# Mutating a minibinder against a mannose-6-phosphate isomerase domain

The target is the mannose-6-phosphate isomerase type II C-terminal domain-containing protein from a Candidatus Saccharibacteria bacterium.

Target sequence: MIFHKLTEDSESSKHGFVARPWGKFIVLDTVHDKNDTVHRQKLLAIKPNVALQLHKHTGYAELWIGESEFDYTLENDKGELITATAKPFSRVFVPKNRKHTIINNNNKELRIFELQTGIIRDDDNIKFD

Starting binder: MTLEEIIEGMTREEAIEAIRELRRKFRKSRSKAELAEIHSIIARIATKHGLDSLEELQKLVRE

Structure prediction before any mutation:
């Protein structure tokens, strides 16, 4: 697994995207539903040869759709970490409380359309090594 | 005619308008399945027509 660290840059705020060590993202639409449920769309731009840190969210689930083939690790219902490859435009569903990461093994930027659903809080990000 | 063929046949202007309409439907939807489907179709249109850069999506979001 390749982990690449990127120092956050004030210019990212100027352009309306958010910088992360693995790349950057922009929020598209955010919808408020009943029971404090939120649906939030993002486009992730993941740097070449970078993997996100393994993490989980307690309050929300995610749906990933990649523009190209990508590798990912996802905890199954038995607590096992399974690494797999998603086909372009296939749907990868990440239930809340499941450890997961996305892995860009390619020499090109990887773009993922991410839909988050649930109780979304900024501090809901539990990281693992 | 498949969904992919329909999307491929759009002009860029038609693709932009389709994404705007899909965003309107997304904002009004109360169905998790419908939201996921709209999300998937937006991803396909944006990718096929080069509207998937952060700059281009930023423009669409502001409209």

The structures and binding effects described here, however plausible, are computed predictions and not measurements.

## 1. L57K

Introducing L57K is predicted to lower binding sharply. In the parent, Leu57 of helix 4 rests against the target's Leu28, Leu43 and Phe113. The mutant cannot be placed reliably on the target, probably because this nonpolar patch offers nothing to compensate a buried charge.

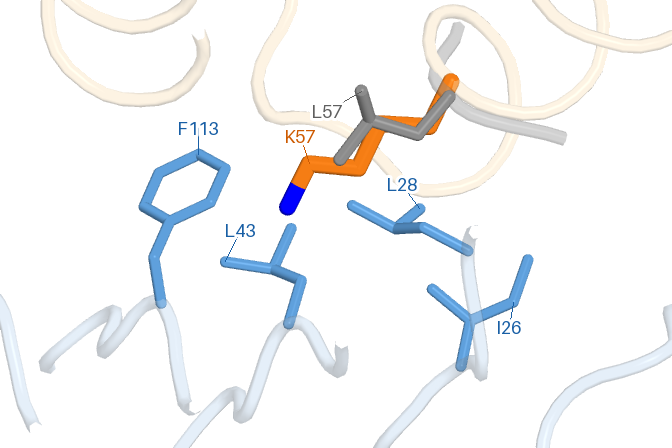
L57K overlaid on the parent's pose near target Leu28, Leu43 and Phe113, with the old side chain gray, the new one orange and target residues blue. Only one of the repeated predictions is pictured each time, with dashes for its possible hydrogen bonds; some don't hold up in repeat predictions, and the text doesn't count them.

## 2. A36I

A36I is computed to be affinity-enhancing. Ala36, in helix 3, only grazes the target's Leu63, Arg91 and Leu115, whereas isoleucine sits firmly against Leu63 and Arg91, apparently filling spare room. The binder's Lys32 and Ala46 also gain contacts with target Thr117 and Phe113, respectively. This mutant becomes the parent.

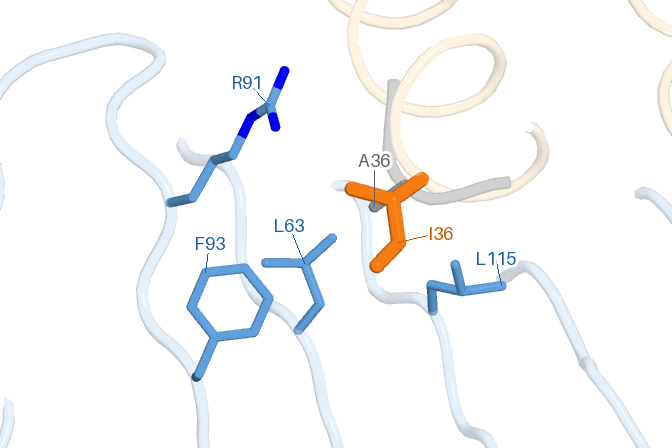
A36I with target Leu63, Arg91, Phe93 and Leu115.

## 3. L54A+L57R

L54A+L57R is modelled as a far looser binder than the parent. The binder's Leu54 spans target Phe17, Lys24, Phe25, Ile26 and Leu43; alanine retains only Phe17. Arg57 likewise meets Phe17, abandoning Leu28 and Leu43. Either mutation could be responsible, since both strip nonpolar contact from helix 4.

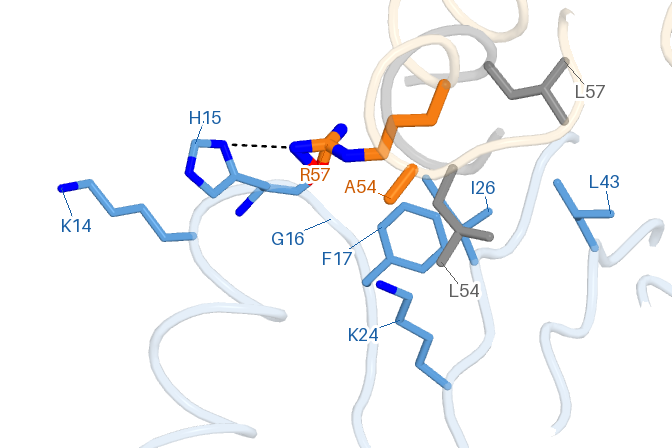
L54A+L57R with target Phe17, Lys24, Ile26 and Leu43.

## 4. F26W+S40F

With F26W+S40F, the binder is expected to bind much less tightly. Phe26, in helix 2, lies against target Asp29, Val31, Gln41 and Leu115; tryptophan gives up Leu115 and reaches Thr30 and His39. In helix 3, Phe40 engages target Ile65, Phe89 and Arg91, where serine made little contact. The binder's Ile36 loses target Arg91, so the added bulk may displace useful packing.

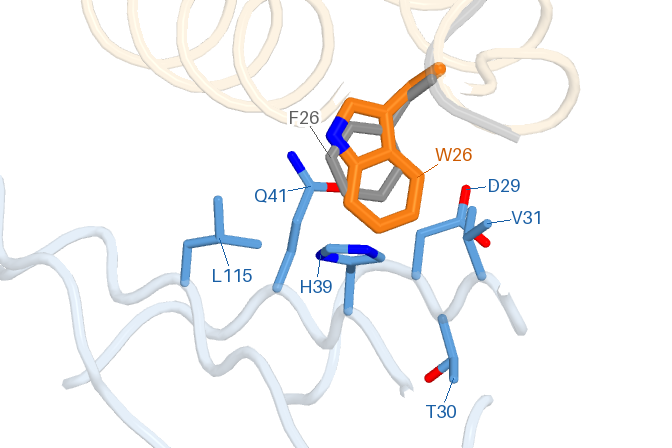
F26W with target Asp29, Thr30, Val31, His39, Gln41 and Leu115.

## 5. R27W+I36W

For R27W+I36W, the prediction is greatly weakened binding. Trp27, in helix 2, hydrogen-bonds to target Asp29 but cannot preserve arginine's salt bridge to it. Trp36 keeps target Leu63 while exchanging Arg91 for Phe93. The lost charge pair, an oversized residue at 36, or both could explain the decline.

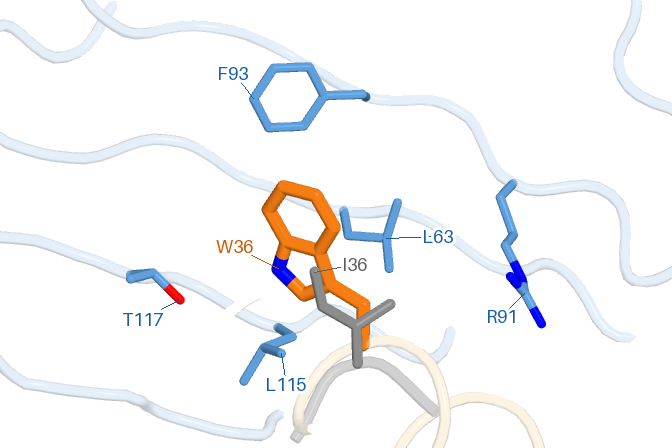
I36W with target Leu63, Arg91 and Phe93.

## 6. L57M+K59E

Introducing L57M+K59E is predicted to raise binding. Met57 covers target Leu28 and Leu43 just as leucine does, while position 59 of helix 4 has no lasting target contact as either residue. The binder's Asp52 gains a backbone hydrogen bond to target Arg111, but the contacts do not clearly explain the improvement. Both mutations are carried forward.

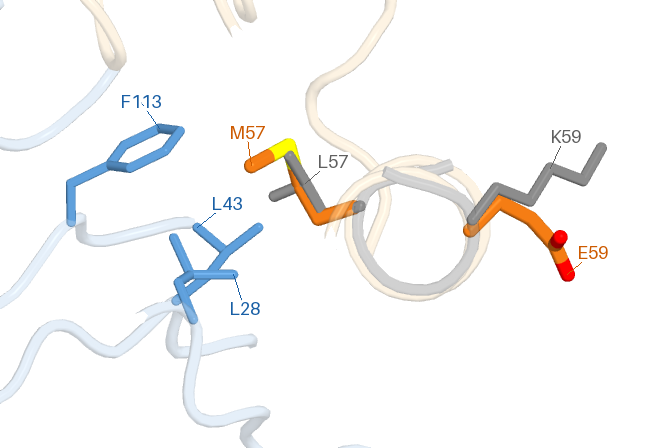
L57M+K59E with target Leu28, Leu43 and Phe113.

## 7. F26S+R44W

F26S+R44W is computed to be strongly affinity-reducing, and the model finds no dependable binding arrangement. Serine removes the ring that lay against target Val31 and Leu115, while tryptophan replaces the helix 3 arginine adjoining target Phe89. Losing that nonpolar cover is a plausible cause, although the two effects cannot be separated.

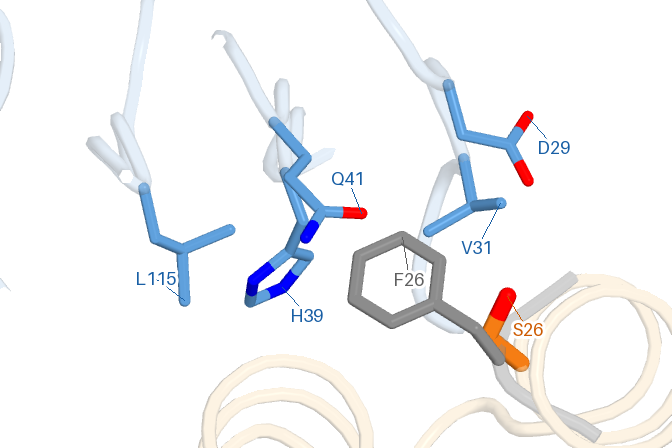
F26S with target Asp29, Val31, Gln41 and Leu115.

## 8. Q58A+V61I

Q58A+V61I is predicted to bind more tightly than the parent. In helix 4, Ala58 keeps target Phe17 but releases Ile26, which the longer Ile61 picks up alongside Leu28. A nonpolar side chain thus replaces a polar one against Ile26, plausibly a better match. The binder's Glu55 also gains a salt bridge to target Lys24. The pair enters the parent.

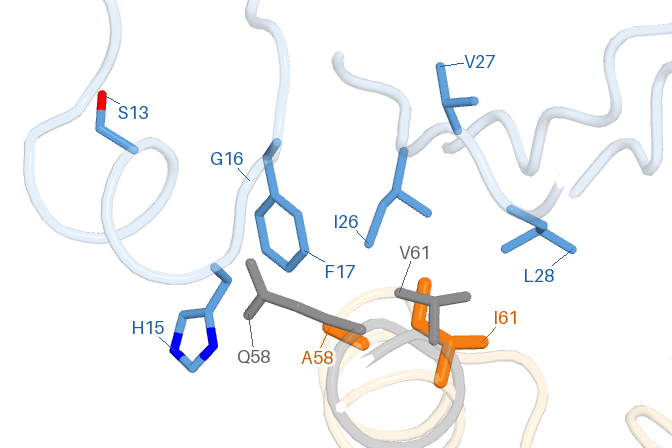
Q58A+V61I with target Phe17, Ile26 and Leu28.

## 9. F26L+H39M

With F26L+H39M, the binder is expected to bind far less tightly, and its position on the target becomes uncertain. The parent's His39, in helix 3, hydrogen-bonds to target Gln41 and the Phe113 backbone while touching Glu114 and Leu115. Methionine cannot reproduce those bonds, which may matter, though the binder's aromatic ring at 26 disappears at the same time.

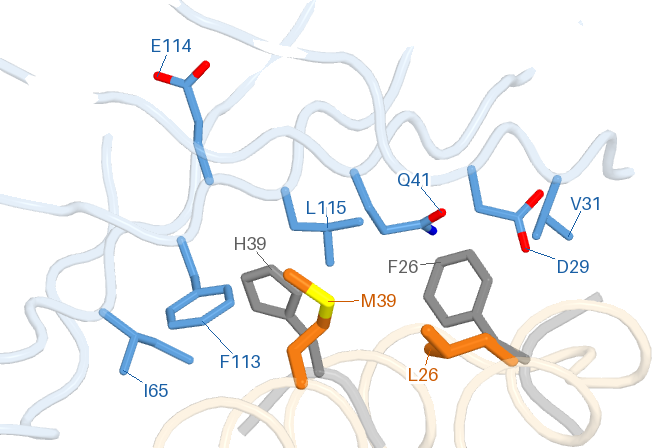
F26L+H39M with target Val31, Gln41, Phe113, Glu114 and Leu115.

## 10. R23Y+T47Y

For R23Y+T47Y, the prediction is weakened binding. Tyr23, in helix 2, trades a salt bridge to target Asp29 for a hydrogen bond to Gln41. Tyr47, in helix 3, spreads beyond threonine's partners, target Glu67 and Phe89, and bonds to the backbone of Ile65 and Arg111. Meanwhile, the binder's His39 loses its bond to the target's Phe113 backbone. The new contacts seemingly fail to repay those sacrificed.

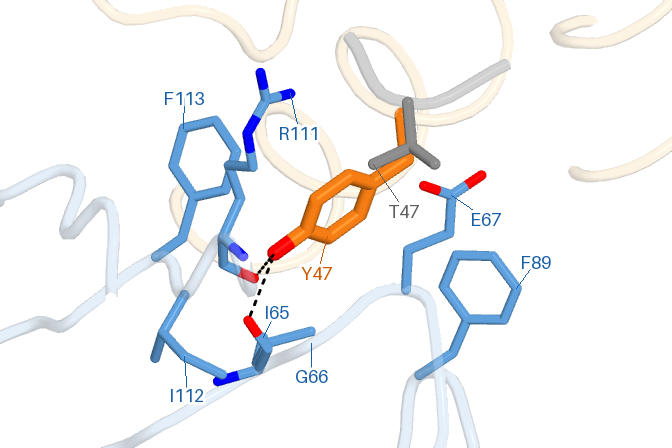
T47Y with target Ile65, Glu67, Phe89, Arg111 and Phe113.

## 11. L54V+E55I

Introducing L54V+E55I is predicted to leave binding about the same. Val54 preserves all of leucine's target partners except Ala45. Ile55 touches target His15, giving up Phe17 and the salt bridge to Lys24. This suggests that the bridge is dispensable and that valine is large enough at 54. The parent is retained.

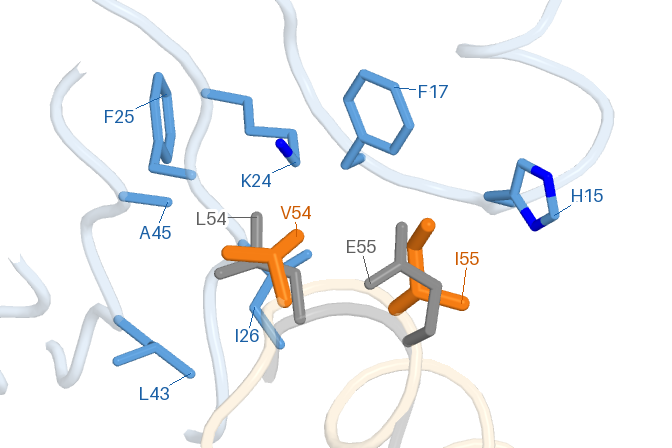
L54V+E55I with target His15, Phe17, Lys24, Ile26 and Ala45.

## 12. T47L+D52Y

T47L+D52Y is computed to be strongly affinity-reducing. Leu47 adds target Gly66 and Phe113 to threonine's contacts. In the loop before helix 4, Tyr52 still touches target Arg111 and bonds to it through the backbone, but aspartate's salt bridge is gone. That pairing may be worth more than relief from the like charge of nearby target Glu67, although Leu47 could also be at fault.

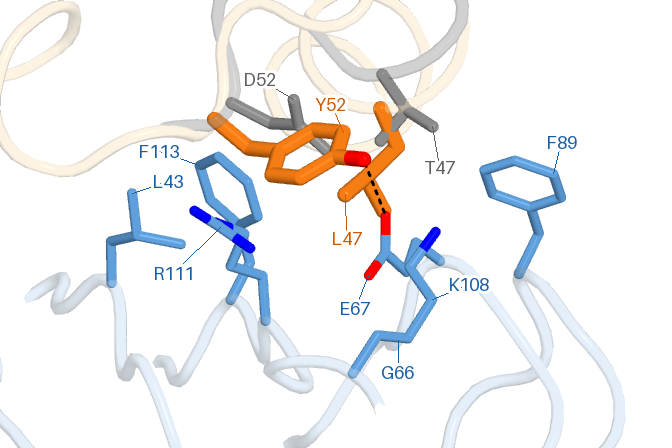
T47L+D52Y with target Glu67, Phe89, Arg111 and Phe113.

## 13. F26L+K32V

F26L+K32V is predicted to bind far more loosely than the parent, with no trustworthy model of the complex. The parent's Lys32, in helix 3, reaches target His39 and Thr117. Valine is shorter and less suited to a helix, and Leu26 offers less surface than phenylalanine, so either change or their combination could unseat the binder.

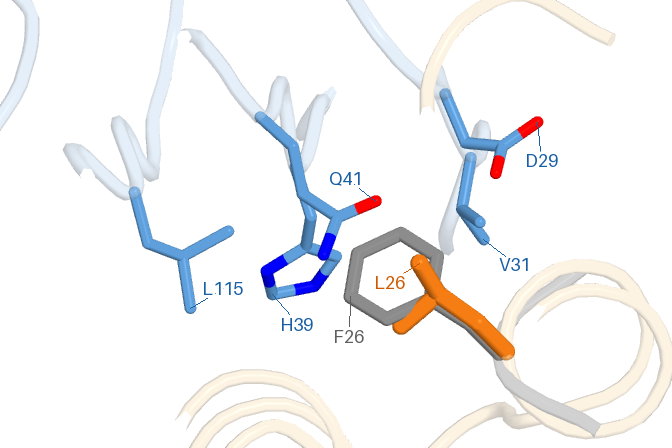
F26L overlaid on the parent's pose near target Asp29, Val31, Gln41 and Leu115.

## 14. L3I+F26L

With L3I+F26L, the binder is expected to bind about as tightly as the parent. Position 3, in helix 1, stays clear of the target. Leu26 keeps target Asp29 and Val31 but loses Gln41 and Leu115. Since leucine is tolerated here, the earlier losses with F26L probably involve H39M and K32V, alone or together with it. Neither L3I nor F26L is kept.

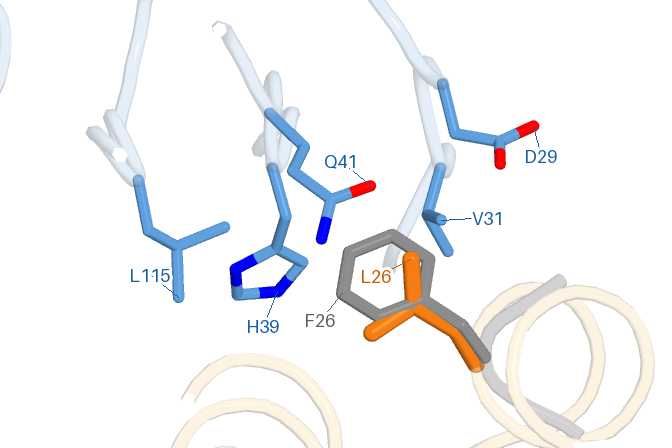
F26L with target Asp29, Val31, Gln41 and Leu115.

## 15. S29G

For S29G, the prediction is essentially unchanged binding. Serine and glycine alike merely brush target Val31 from the loop between helices 2 and 3, so the hydroxyl appears to contribute little. The parent keeps serine.

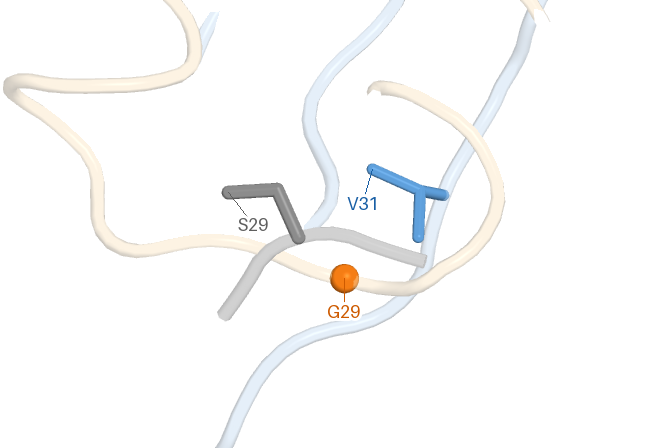
S29G with target Val31.

## 16. K32R+I42T

Introducing K32R+I42T is predicted to leave binding roughly intact. Arg32 preserves lysine's charge and its contacts with target His39 and Thr117, and adds Phe93. Thr42, in helix 3, loses only a glancing contact with target Gln41. Little seems to be at stake in either exchange, and the parent stands.

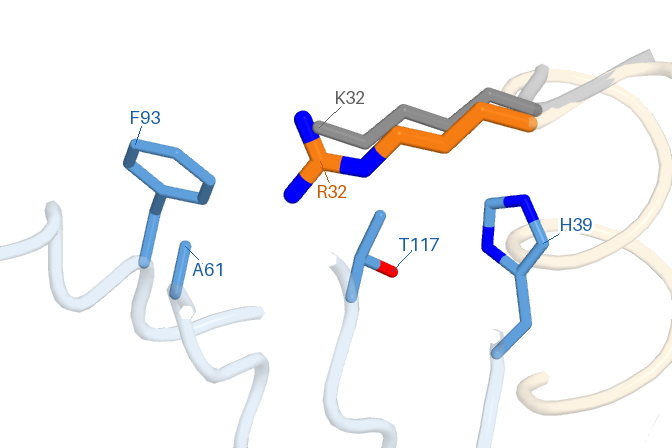
K32R with target His39, Phe93 and Thr117.

## 17. R44Y+D52M

R44Y+D52M is computed to be strongly affinity-reducing. Tyr44 adjoins target Phe89 as arginine does. Met52 makes a backbone hydrogen bond to target Arg111 but forfeits the salt bridge and the Phe113 contact. Both mutants lacking Asp52 fare poorly, which points to its charge, though each carries another mutation.

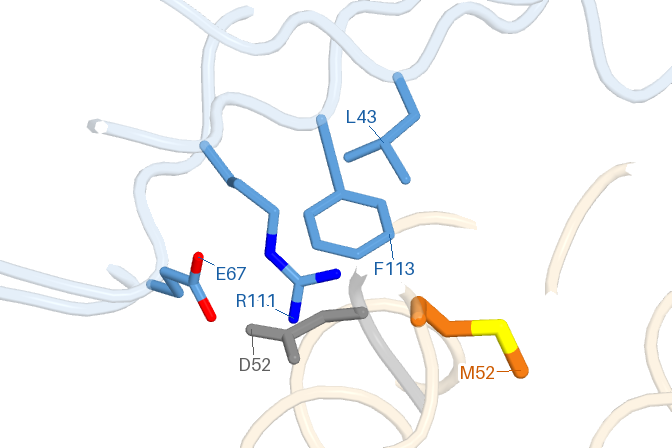
D52M with target Glu67, Arg111 and Phe113.

## The final design

The best design overall is mutant 8, which carries A36I, L57M, Q58A, K59E and V61I. It has a confidently modelled interface and is predicted to bind far better than the starting binder.

Final sequence: MTLEEIIEGMTREEAIEAIRELRRKFRKSRSKAELIEIHSIIARIATKHGLDSLEEMAELIRE

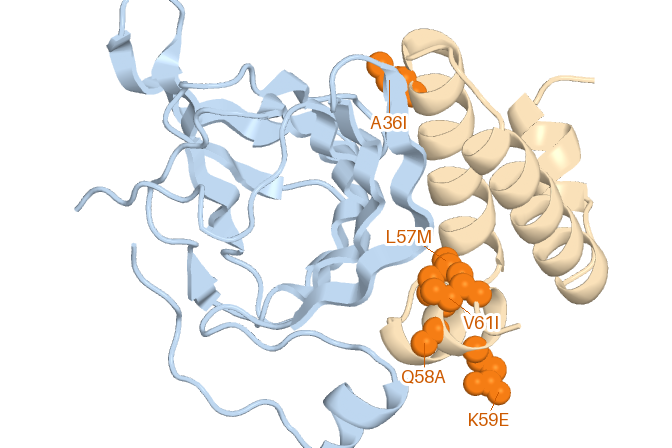
The final complex, with the target pale blue, the binder pale orange and side chains that differ from the start shown as orange spheres.

## What the target favors

The predictions favor medium-sized nonpolar side chains along helix 4: leucine or valine at 54, methionine or leucine at 57, and isoleucine at 61 paired with alanine at 58. These cover target Phe17, Ile26, Leu28 and Leu43. Isoleucine suits position 36, against target Leu63, and phenylalanine or leucine suits position 26, against target Val31.

They also favor keeping the binder's polar anchors: His39 for target Gln41 and the Phe113 backbone, Asp52 for target Arg111, and Arg23 and Arg27 for target Asp29. Position 32 appears to need a long side chain such as lysine or arginine. These preferences rest on paired mutations and are correspondingly tentative.

The clearest thing to avoid is positive charge at 57. Very small residues at 26 or 54, tryptophan at 26 or 36, and added bulk at 40, 44 or 47 also accompany predicted losses. Extra contacts seem to help when they fill spare room and leave the anchors in place.